The target was a bacterial ParD family antitoxin from a type II toxin-antitoxin system. Its site was a largely hydrophobic helical surface with an adjoining loop, and the binder was an antibody Fv.

Target sequence: MPANPATVRVDASLVQDLLVRRDELVRAITAGMASGEWDQVMGPFDGLLGAIKRLEESVSVPGRQAS

Starting Fv: VH: EVQLVQSGAEVKKPGSSVKVSCKASGGSSGIKVASWVRQAPGQGLEWMGVIILIVGDTDYAQKFQGRVTITADESTSTAYMELSSLRSEDTAVYYCARLVLGSSGGAVIYWGQGTLVTVSS VL: NFMLTQPHSVSESPGKTVTISCTRSSGKIKSHGVQWYQQRPGSAPTTVIYRGSKRPSGVPDRFSGSIDSSSNSASLTISGLKTEDEADYYCQSYGSDGKGTVFGGGTKLTVL

Predicted complex (target, then binder):
């Protein structure tokens, strides 16, 4: 829980996962452009969306509003 | 069908900057990749740079490195191109081009209508 | 880096067939996506071929694209030429780093 209303504490492993997923998506798009084959992009895209959702859920804990 | 609408024509003085916008409408959701391409009068198409909208990852042609900044707002499906330190040879029509990827999507590139930027003293 | 080389101009009569070439200077053209754009005078480019041979919705089937690995080139073929096909045509492809984009110099098609 944040000690200051202007900041939010987040799990570092969720941030790390998000960065890994972002890099995977960038690599997949780059490969698709280079090859002209796009089948390999949707997996990494879904992975990134999942990481974003997990991070968003981690900062929307109900106990925050009691502060 | 994706439609791309760019901001209006601009007249600029040498040494100034210009920022052109490109908003997509009518398209499906998915991964959007936007390129900026310019065309000087009577000349061919010249690639300037690219952005992957959802993550903000960019790459620029070496000719424009240091003078161009491409940004995006994924929530409004809008890409921006800013070119600084303008010179008369930067007079051109500036196009945005958009590749949209999705589960139902093609890999077709759509073009905006173009934005004329005139640099004159 | 690589270059895409196109003839400067081509011409042909209505009803005939024309082919516009696009030769890649390094790297295998077959290993990269190739797009073709049509630009009529005073207009923005439009995509007529993507991924070497595919047509977007609304592009007539008299437009076709092909790849020739032996000459390391792509071709745009327009059959049944119409006066409305008079335009500049550009090929475009990607580098091995994926995001770098190169356009050919363009080909002016005249329909006489």
């Amino acid at each position: 829980m944040p000690a200051n209303p202007a900041t939010v504490r987040v799990d570092a492993s969720l941030v790390q996962d998000l960065l890994v997923r972002r890099d995977e998506l960038v690599r997949a798009i780059t490969a698709g452009m280079a090859s002209g084959e796009w089948d390999q992009v949707m997996g990494p895209f879904d992975g990134l969306l999942g990481a974003i959702k997990r991070l968003e859920e981690s900062v929307s804990v109900p106990g925050r509003q009691a502060s | 069908e994706v439609q791309l609408v760019q901001s209006g024509a601009e007249v600029k003085k040498p040494g100034s900057s210009v920022k052109v916008s490109c908003k997509a409408s009518g398209g499906s959701s998915g991964i959007k990749v936007a390129s900026w391409v310019r065309q000087a009068p009577g000349q061919g198409l010249e690639w300037m740079g690219v952005i992957i909208l959802i993550v903000g990852d960019t790459d620029y042609a070496q000719k424009f490195q240091g003078r161009v900044t491409i940004t995006a707002d994924e929530s409004t499906s809008t890409a921006y191109m800013e070119l600084s330190s303008l010179r008369s040879e930067d007079t051109a029509v500036y196009y945005c081009a958009r590749l949209v990827l999705g589960s139902s999507g093609g890999a077709v590139i759509y073009w905006g209508q173009g934005t004329l930027v005139t640099v004159s003293s | 880096n690589f270059m895409l080389t196109q003839p400067h101009s081509v011409s042909e009569s209505p009803g005939k067939t024309v082919t516009i070439s696009c030769t890649r200077s390094s790297g295998k053209i077959k290993s990269h996506g190739v797009q073709w754009y049509q630009q009529r005078p005073g207009s923005a480019p439009t995509t007529v071929i993507y991924r070497g041979s595919k047509r977007p919705s609304g592009v007539p089937d008299r437009f076709s694209g092909s790849i020739d690995s032996s000459s390391n080139s792509a071709s745009l073929t327009i059959s049944g030429l119409k006066t409305e096909d008079e335009a500049d045509y550009y090929c475009q492809s990607y580098g091995s780093d994926g995001k770098g984009t190169v356009f050919g110099g363009g080909t002016k098609l005249t329909v006489l």

Binder residues carry the prefix H: (heavy chain) or L: (light chain) and are numbered sequentially along each chain; target residues have no prefix. All structures, and all gains, losses and neutral effects, were computational estimates rather than measurements.

In the starting model, the heavy chain covered Arg22, Val26, Ile29, Trp38, Val41 and Phe45, while the light chain met Met33, Ala34 and Glu37. Each mutant was built from and compared with the reference, meaning the best design up to that point.

The first mutant, H:L101N/L:R51I, altered a CDR-H3 leucine that lay against Trp38 and Val41 and a CDR-L2 arginine that formed a salt bridge with Glu37. Its complex was predicted to form less readily, and the starting design remained the reference. No reliable pose was obtained. A polar amide beside hydrophobic side chains, the removal of a charge pair, or both could have been responsible.

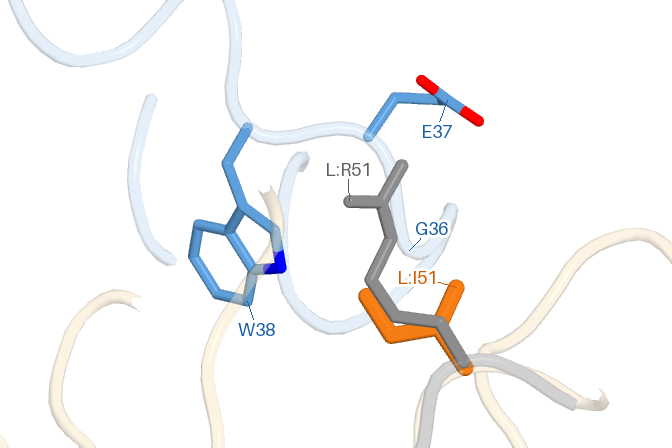
L:R51I overlaid on the reference pose near Gly36, Glu37 and Trp38, with the old side chain in gray, the new one in orange and target residues in blue. In every panel, a dashed line is a polar contact in that particular model; only those that persist from model to model count as bonds in the text.

In H:G106A/L:G95D, the CDR-H3 glycine had made no steady target contact, and the CDR-L3 glycine had only grazed Ala34. The predicted binding outcome was a large gain, and this mutant became the reference. Neither new side chain added a contact, but L:His32 exchanged its hydrogen bond to the Ala34 backbone for one to Glu37 and settled against Gly36 and Glu37. Replacing flexible glycines may have reshaped or steadied the binder loops, although neither mutation was tested alone.

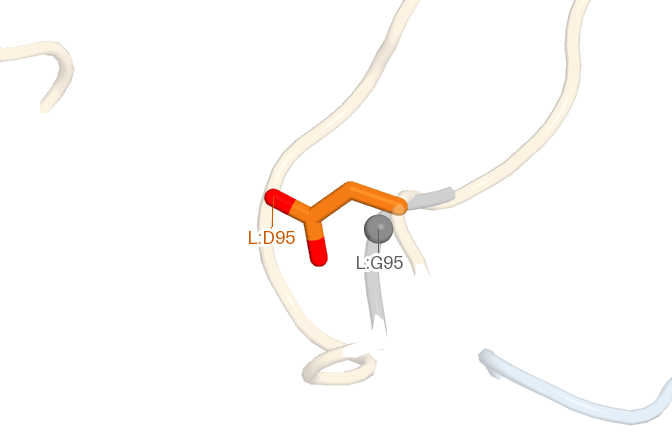
L:G95D, with no target residue near enough to be drawn.

H:V55D replaced a CDR-H2 valine that rested against Arg22. The mutant was predicted to underperform the reference by a wide margin and was dropped. It could not be placed on the target with confidence. Although aspartate can pair with arginine, the valine probably used the aliphatic part of Arg22, where a carboxylate would be costly to strip of water.

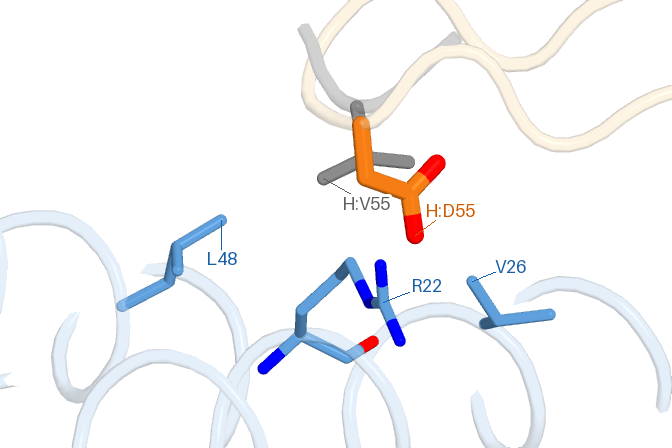
H:V55D overlaid on the reference pose, with Arg22, Val26 and Leu48.

H:V33H/H:D57Y changed a CDR-H1 valine, then in contact with Met33, and a CDR-H2 aspartate that lay against Val26. The complex was expected to form far less readily, so the reference stood. Modelling gave no dependable pose. Either ring may have been too bulky for the space against the helix, and histidine also brought polarity to a hydrophobic contact.

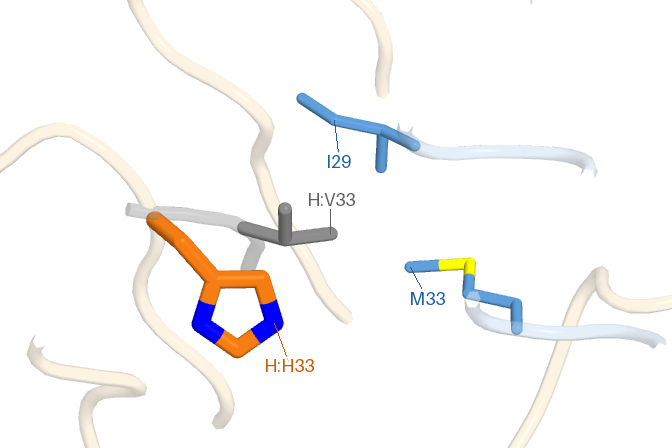
H:V33H beside Ile29 and Met33.

H:A107V enlarged a CDR-H3 alanine that touched Trp38. The computed effect on binding was neutral, and the alanine was retained. H:Val107 still met Trp38; elsewhere, L:Lys99 gained contact with Met33 while H:Ile54 lost contact with Leu48. The larger side chain appeared to fit, with the shifts around it perhaps cancelling out.

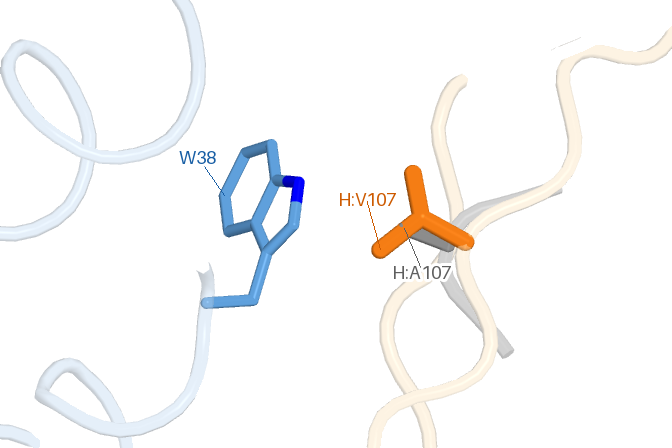
H:A107V beside Trp38.

H:I31T/L:D97T replaced a CDR-H1 isoleucine seated among Ile29, Val41 and Phe45, together with a CDR-L3 aspartate that only brushed Thr30. In predicted binding the mutant fell far below the reference, and it was not kept. Its pose was unresolved. The likelier cause was the smaller, polar threonine in the hydrophobic cluster around H:Ile31, though a light-chain contribution could not be excluded.

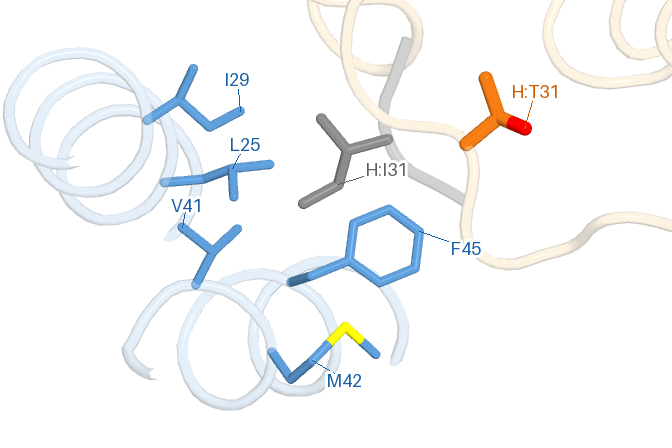
H:I31T among Leu25, Ile29, Val41, Met42 and Phe45.

H:V55W/L:K99L altered the valine next to Arg22 and a CDR-L3 lysine in marginal contact with Val26, Thr30 and Met33. Complex formation was predicted to be much less favorable, leaving the reference unchanged. No trustworthy pose emerged. Taken with H:V55D, the result suggested that this heavy-chain position suited a compact nonpolar residue, although the effect of tryptophan could not be separated from the loss of the lysine.

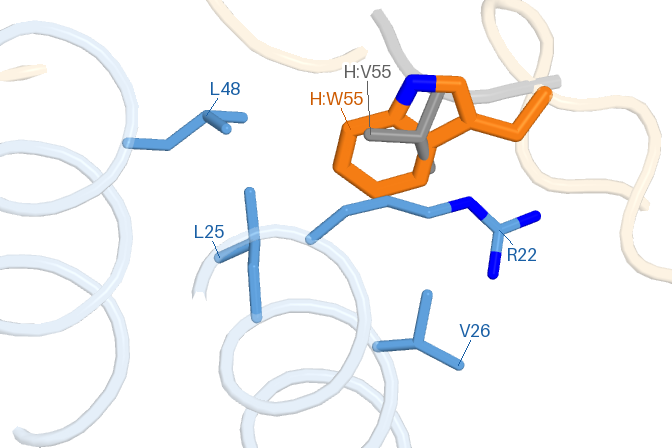
H:V55W with Arg22, Leu25, Val26 and Leu48.

In H:L101V/L:H32Y, the leucine had contacted Trp38 and Val41, while the CDR-L1 histidine had lain against Gly36 and Glu37 and hydrogen-bonded to the latter. The predicted outcome was a loss of binding relative to the reference, and the pair was not adopted. H:Val101 kept Trp38 but not Val41, and L:Lys99 gained contact with Met33. L:Tyr32 merely skimmed Ser35 and Gly36, without the bond to Glu37. Reduced contact at either mutated position could have explained the loss.

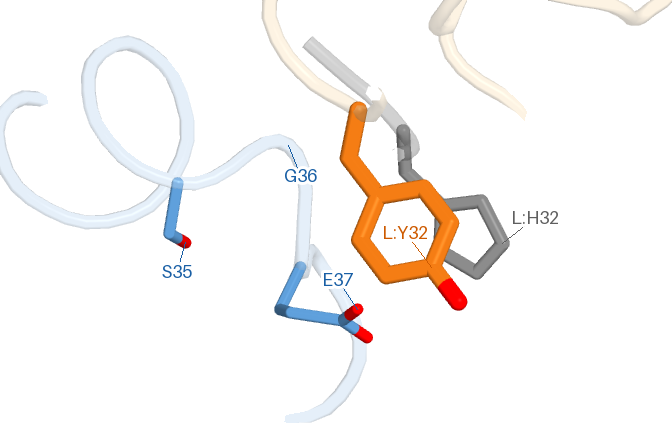
L:H32Y beside Ser35, Gly36 and Glu37.

H:L101V alone shortened the same leucine against Trp38 and Val41. It was predicted to outperform the reference and was carried forward. As before, the valine contacted Trp38 without reaching Val41, and L:Lys99 met Met33. The compact, β-branched side chain may have let the surfaces seat better. The comparison also assigned the preceding loss to L:H32Y, probably through its poorer hold on the target loop.

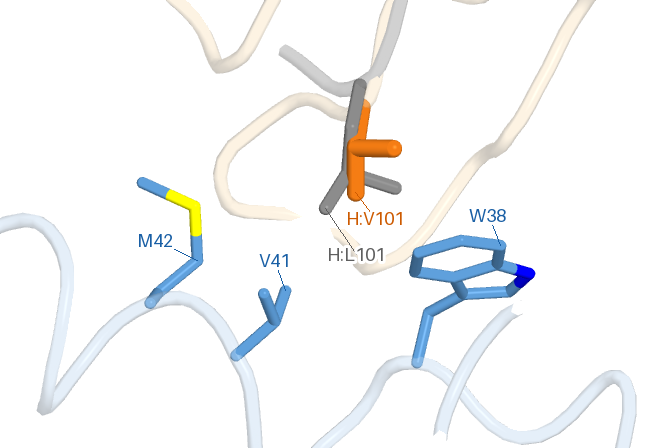
H:L101V with Trp38, Val41 and Met42.

H:I54L/H:V101Y changed a CDR-H2 isoleucine lying on Phe45 and Leu48, along with the new valine at Trp38. The complex was predicted to form less readily, and neither mutation was kept. H:Leu54 retained the same partners, H:Tyr101 contacted Trp38 and Met42 and hydrogen-bonded to the Trp38 backbone, and H:Val33 gained contact with Met33. These added contacts did not explain the loss. Strain from the larger ring or from the altered branching of leucine remained possible.

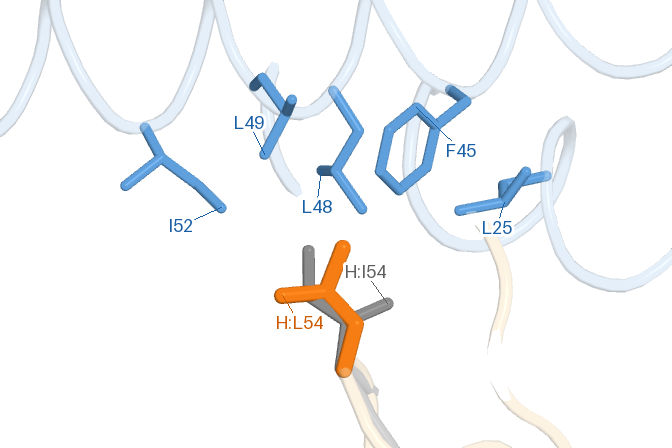
H:I54L among Leu25, Phe45, Leu48, Leu49 and Ile52.

H:G102S added a small polar side chain to a CDR-H3 position that scarcely reached Met42. The computed binding outcome was essentially no change, and the reference was retained. Serine remained just as marginal to Met42, consistent with a position at the rim of the interface.

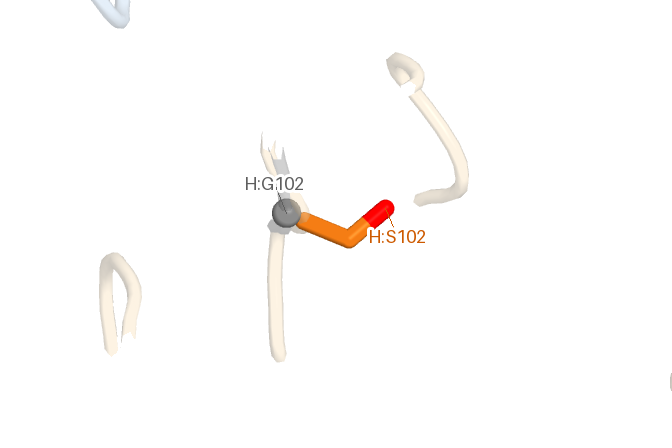
H:G102S, with no target residue near enough to be drawn.

H:G102I/H:S103F replaced that glycine and the neighboring serine, both at the fringe of Met42. The mutant roughly matched the reference in predicted binding and was not adopted. H:Ile102 stayed peripheral, whereas H:Phe103 came to rest on Met42. This edge was probably too exposed for added hydrophobic bulk to bring a net benefit.

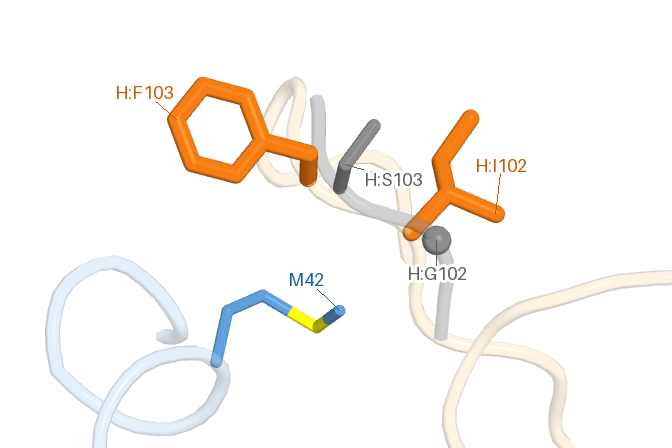
H:G102I/H:S103F near Met42.

In H:V33I/H:A107G, the valine had by then only grazed Ile29, and the alanine had contacted Trp38. The complex was predicted to form more readily, and the mutant became the reference. H:Ile33 engaged Ile29 and Met33, while H:Gly107 made no steady contact and H:Ala106 took over at Trp38. L:Lys30 also reached Ser35, and H:Ile31 lost Ile29. The longer isoleucine plausibly filled space against the helix, and glycine may have let CDR-H3 adjust, but their contributions were not separated.

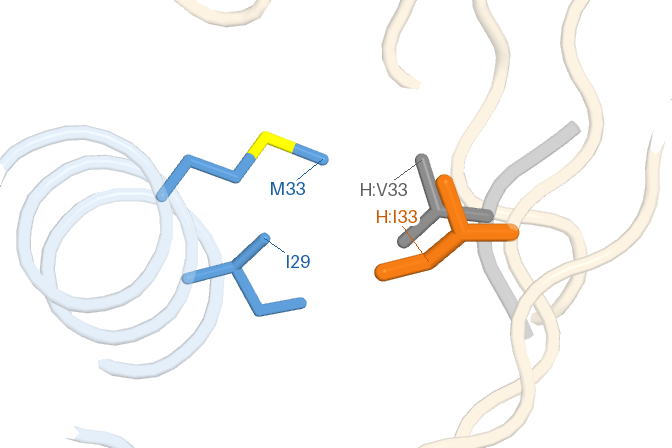
H:V33I beside Ile29 and Met33.

H:S29H/H:S103R replaced serines that lightly touched Phe45 and Met42, respectively. The predicted result was neither a clear gain nor a clear loss, so the reference stayed. H:His29 remained marginal to Phe45, while H:Arg103 lay against Met42 and formed a salt bridge with Asp46. Exposed charge pairs often do little more than repay the cost of desolvating and ordering their side chains, which may have applied here.

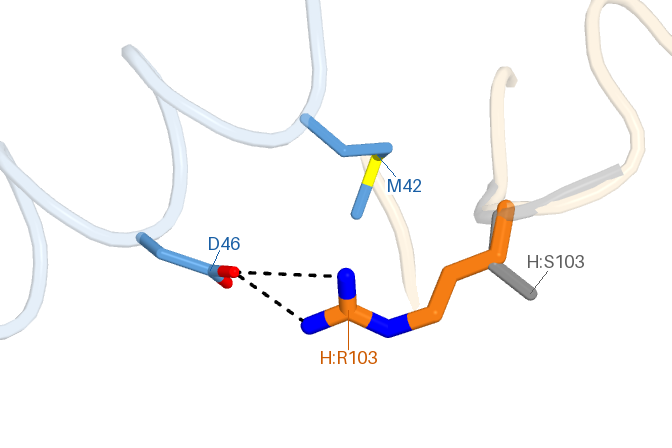
H:S103R with Met42 and Asp46.

H:G30Y/L:H32N changed a CDR-H1 glycine at the edge of Phe45 and the histidine that contacted Gly36 and Glu37 and hydrogen-bonded to the latter. The mutant was predicted to underperform the reference and was set aside. H:Tyr30 gained contact with Met42 and Phe45. L:Asn32 kept Gly36 and the hydrogen bond but no longer packed against Glu37, and L:Lys30 lost Ser35. The histidine ring may have supplied a fit that the bond alone could not replace, or removing the glycine may have strained CDR-H1.

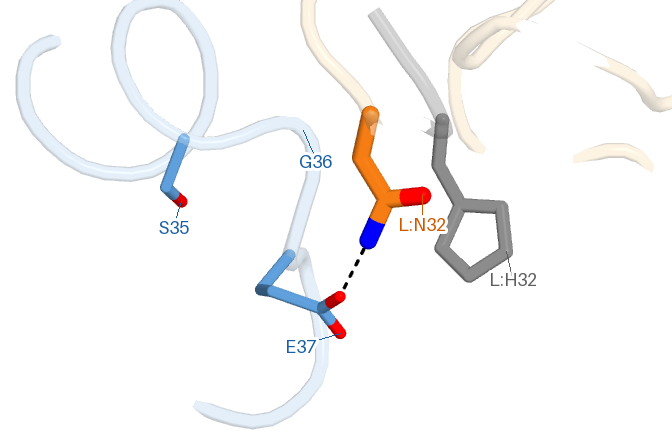
L:H32N beside Ser35, Gly36 and Glu37.

The best design in the series carried H:V33I/H:L101V/H:G106A/H:A107G/L:G95D. It ranked far above the starting design in predicted binding, and its interface was modelled with confidence.

Final Fv: VH: EVQLVQSGAEVKKPGSSVKVSCKASGGSSGIKIASWVRQAPGQGLEWMGVIILIVGDTDYAQKFQGRVTITADESTSTAYMELSSLRSEDTAVYYCARLVVGSSGAGVIYWGQGTLVTVSS VL: NFMLTQPHSVSESPGKTVTISCTRSSGKIKSHGVQWYQQRPGSAPTTVIYRGSKRPSGVPDRFSGSIDSSSNSASLTISGLKTEDEADYYCQSYDSDGKGTVFGGGTKLTVL

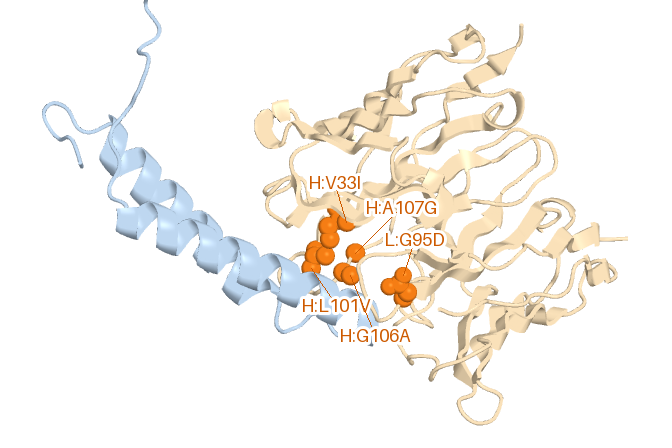
The whole final complex, with the target in pale blue, the binder in pale orange and the side chains that differ from the start as orange spheres.

Overall, the predictions favored modestly sized aliphatic side chains against the target helices: H:Ile31 on Val41 and Phe45, H:Ile33 on Ile29 and Met33, H:Ile52 on Val26 and Ile29, H:Ile54 on Phe45 and Leu48, and H:Val55 on Arg22. Similar chemistry surrounded Trp38, through H:Leu99, H:Val101 and H:Ala106, with H:Val101 preferred to leucine in a direct comparison. At Gly36 and Glu37, the favored residue was L:His32, which combined ring packing with a hydrogen bond. L:Tyr94 and L:Lys99 on Met33, H:Asp57 on Val26 and L:Lys30 on Ser35 completed the interface, though none was tested alone. The pair H:Ala106 and L:Asp95 gave the largest predicted gain, possibly through loop conformation.

The predictions disfavored aspartate in place of H:Val55 and tyrosine in place of L:His32. Less certainly, because the evidence came from paired mutations, they also disfavored polar or aromatic residues at heavy-chain positions 31, 33, 55 and 101. Extra bulk or charge at heavy-chain positions 102 and 103 brought no computed benefit. What the models favored for this target was a close aliphatic fit at the center of the site and a histidine at its loop, rather than more contacts around the rim.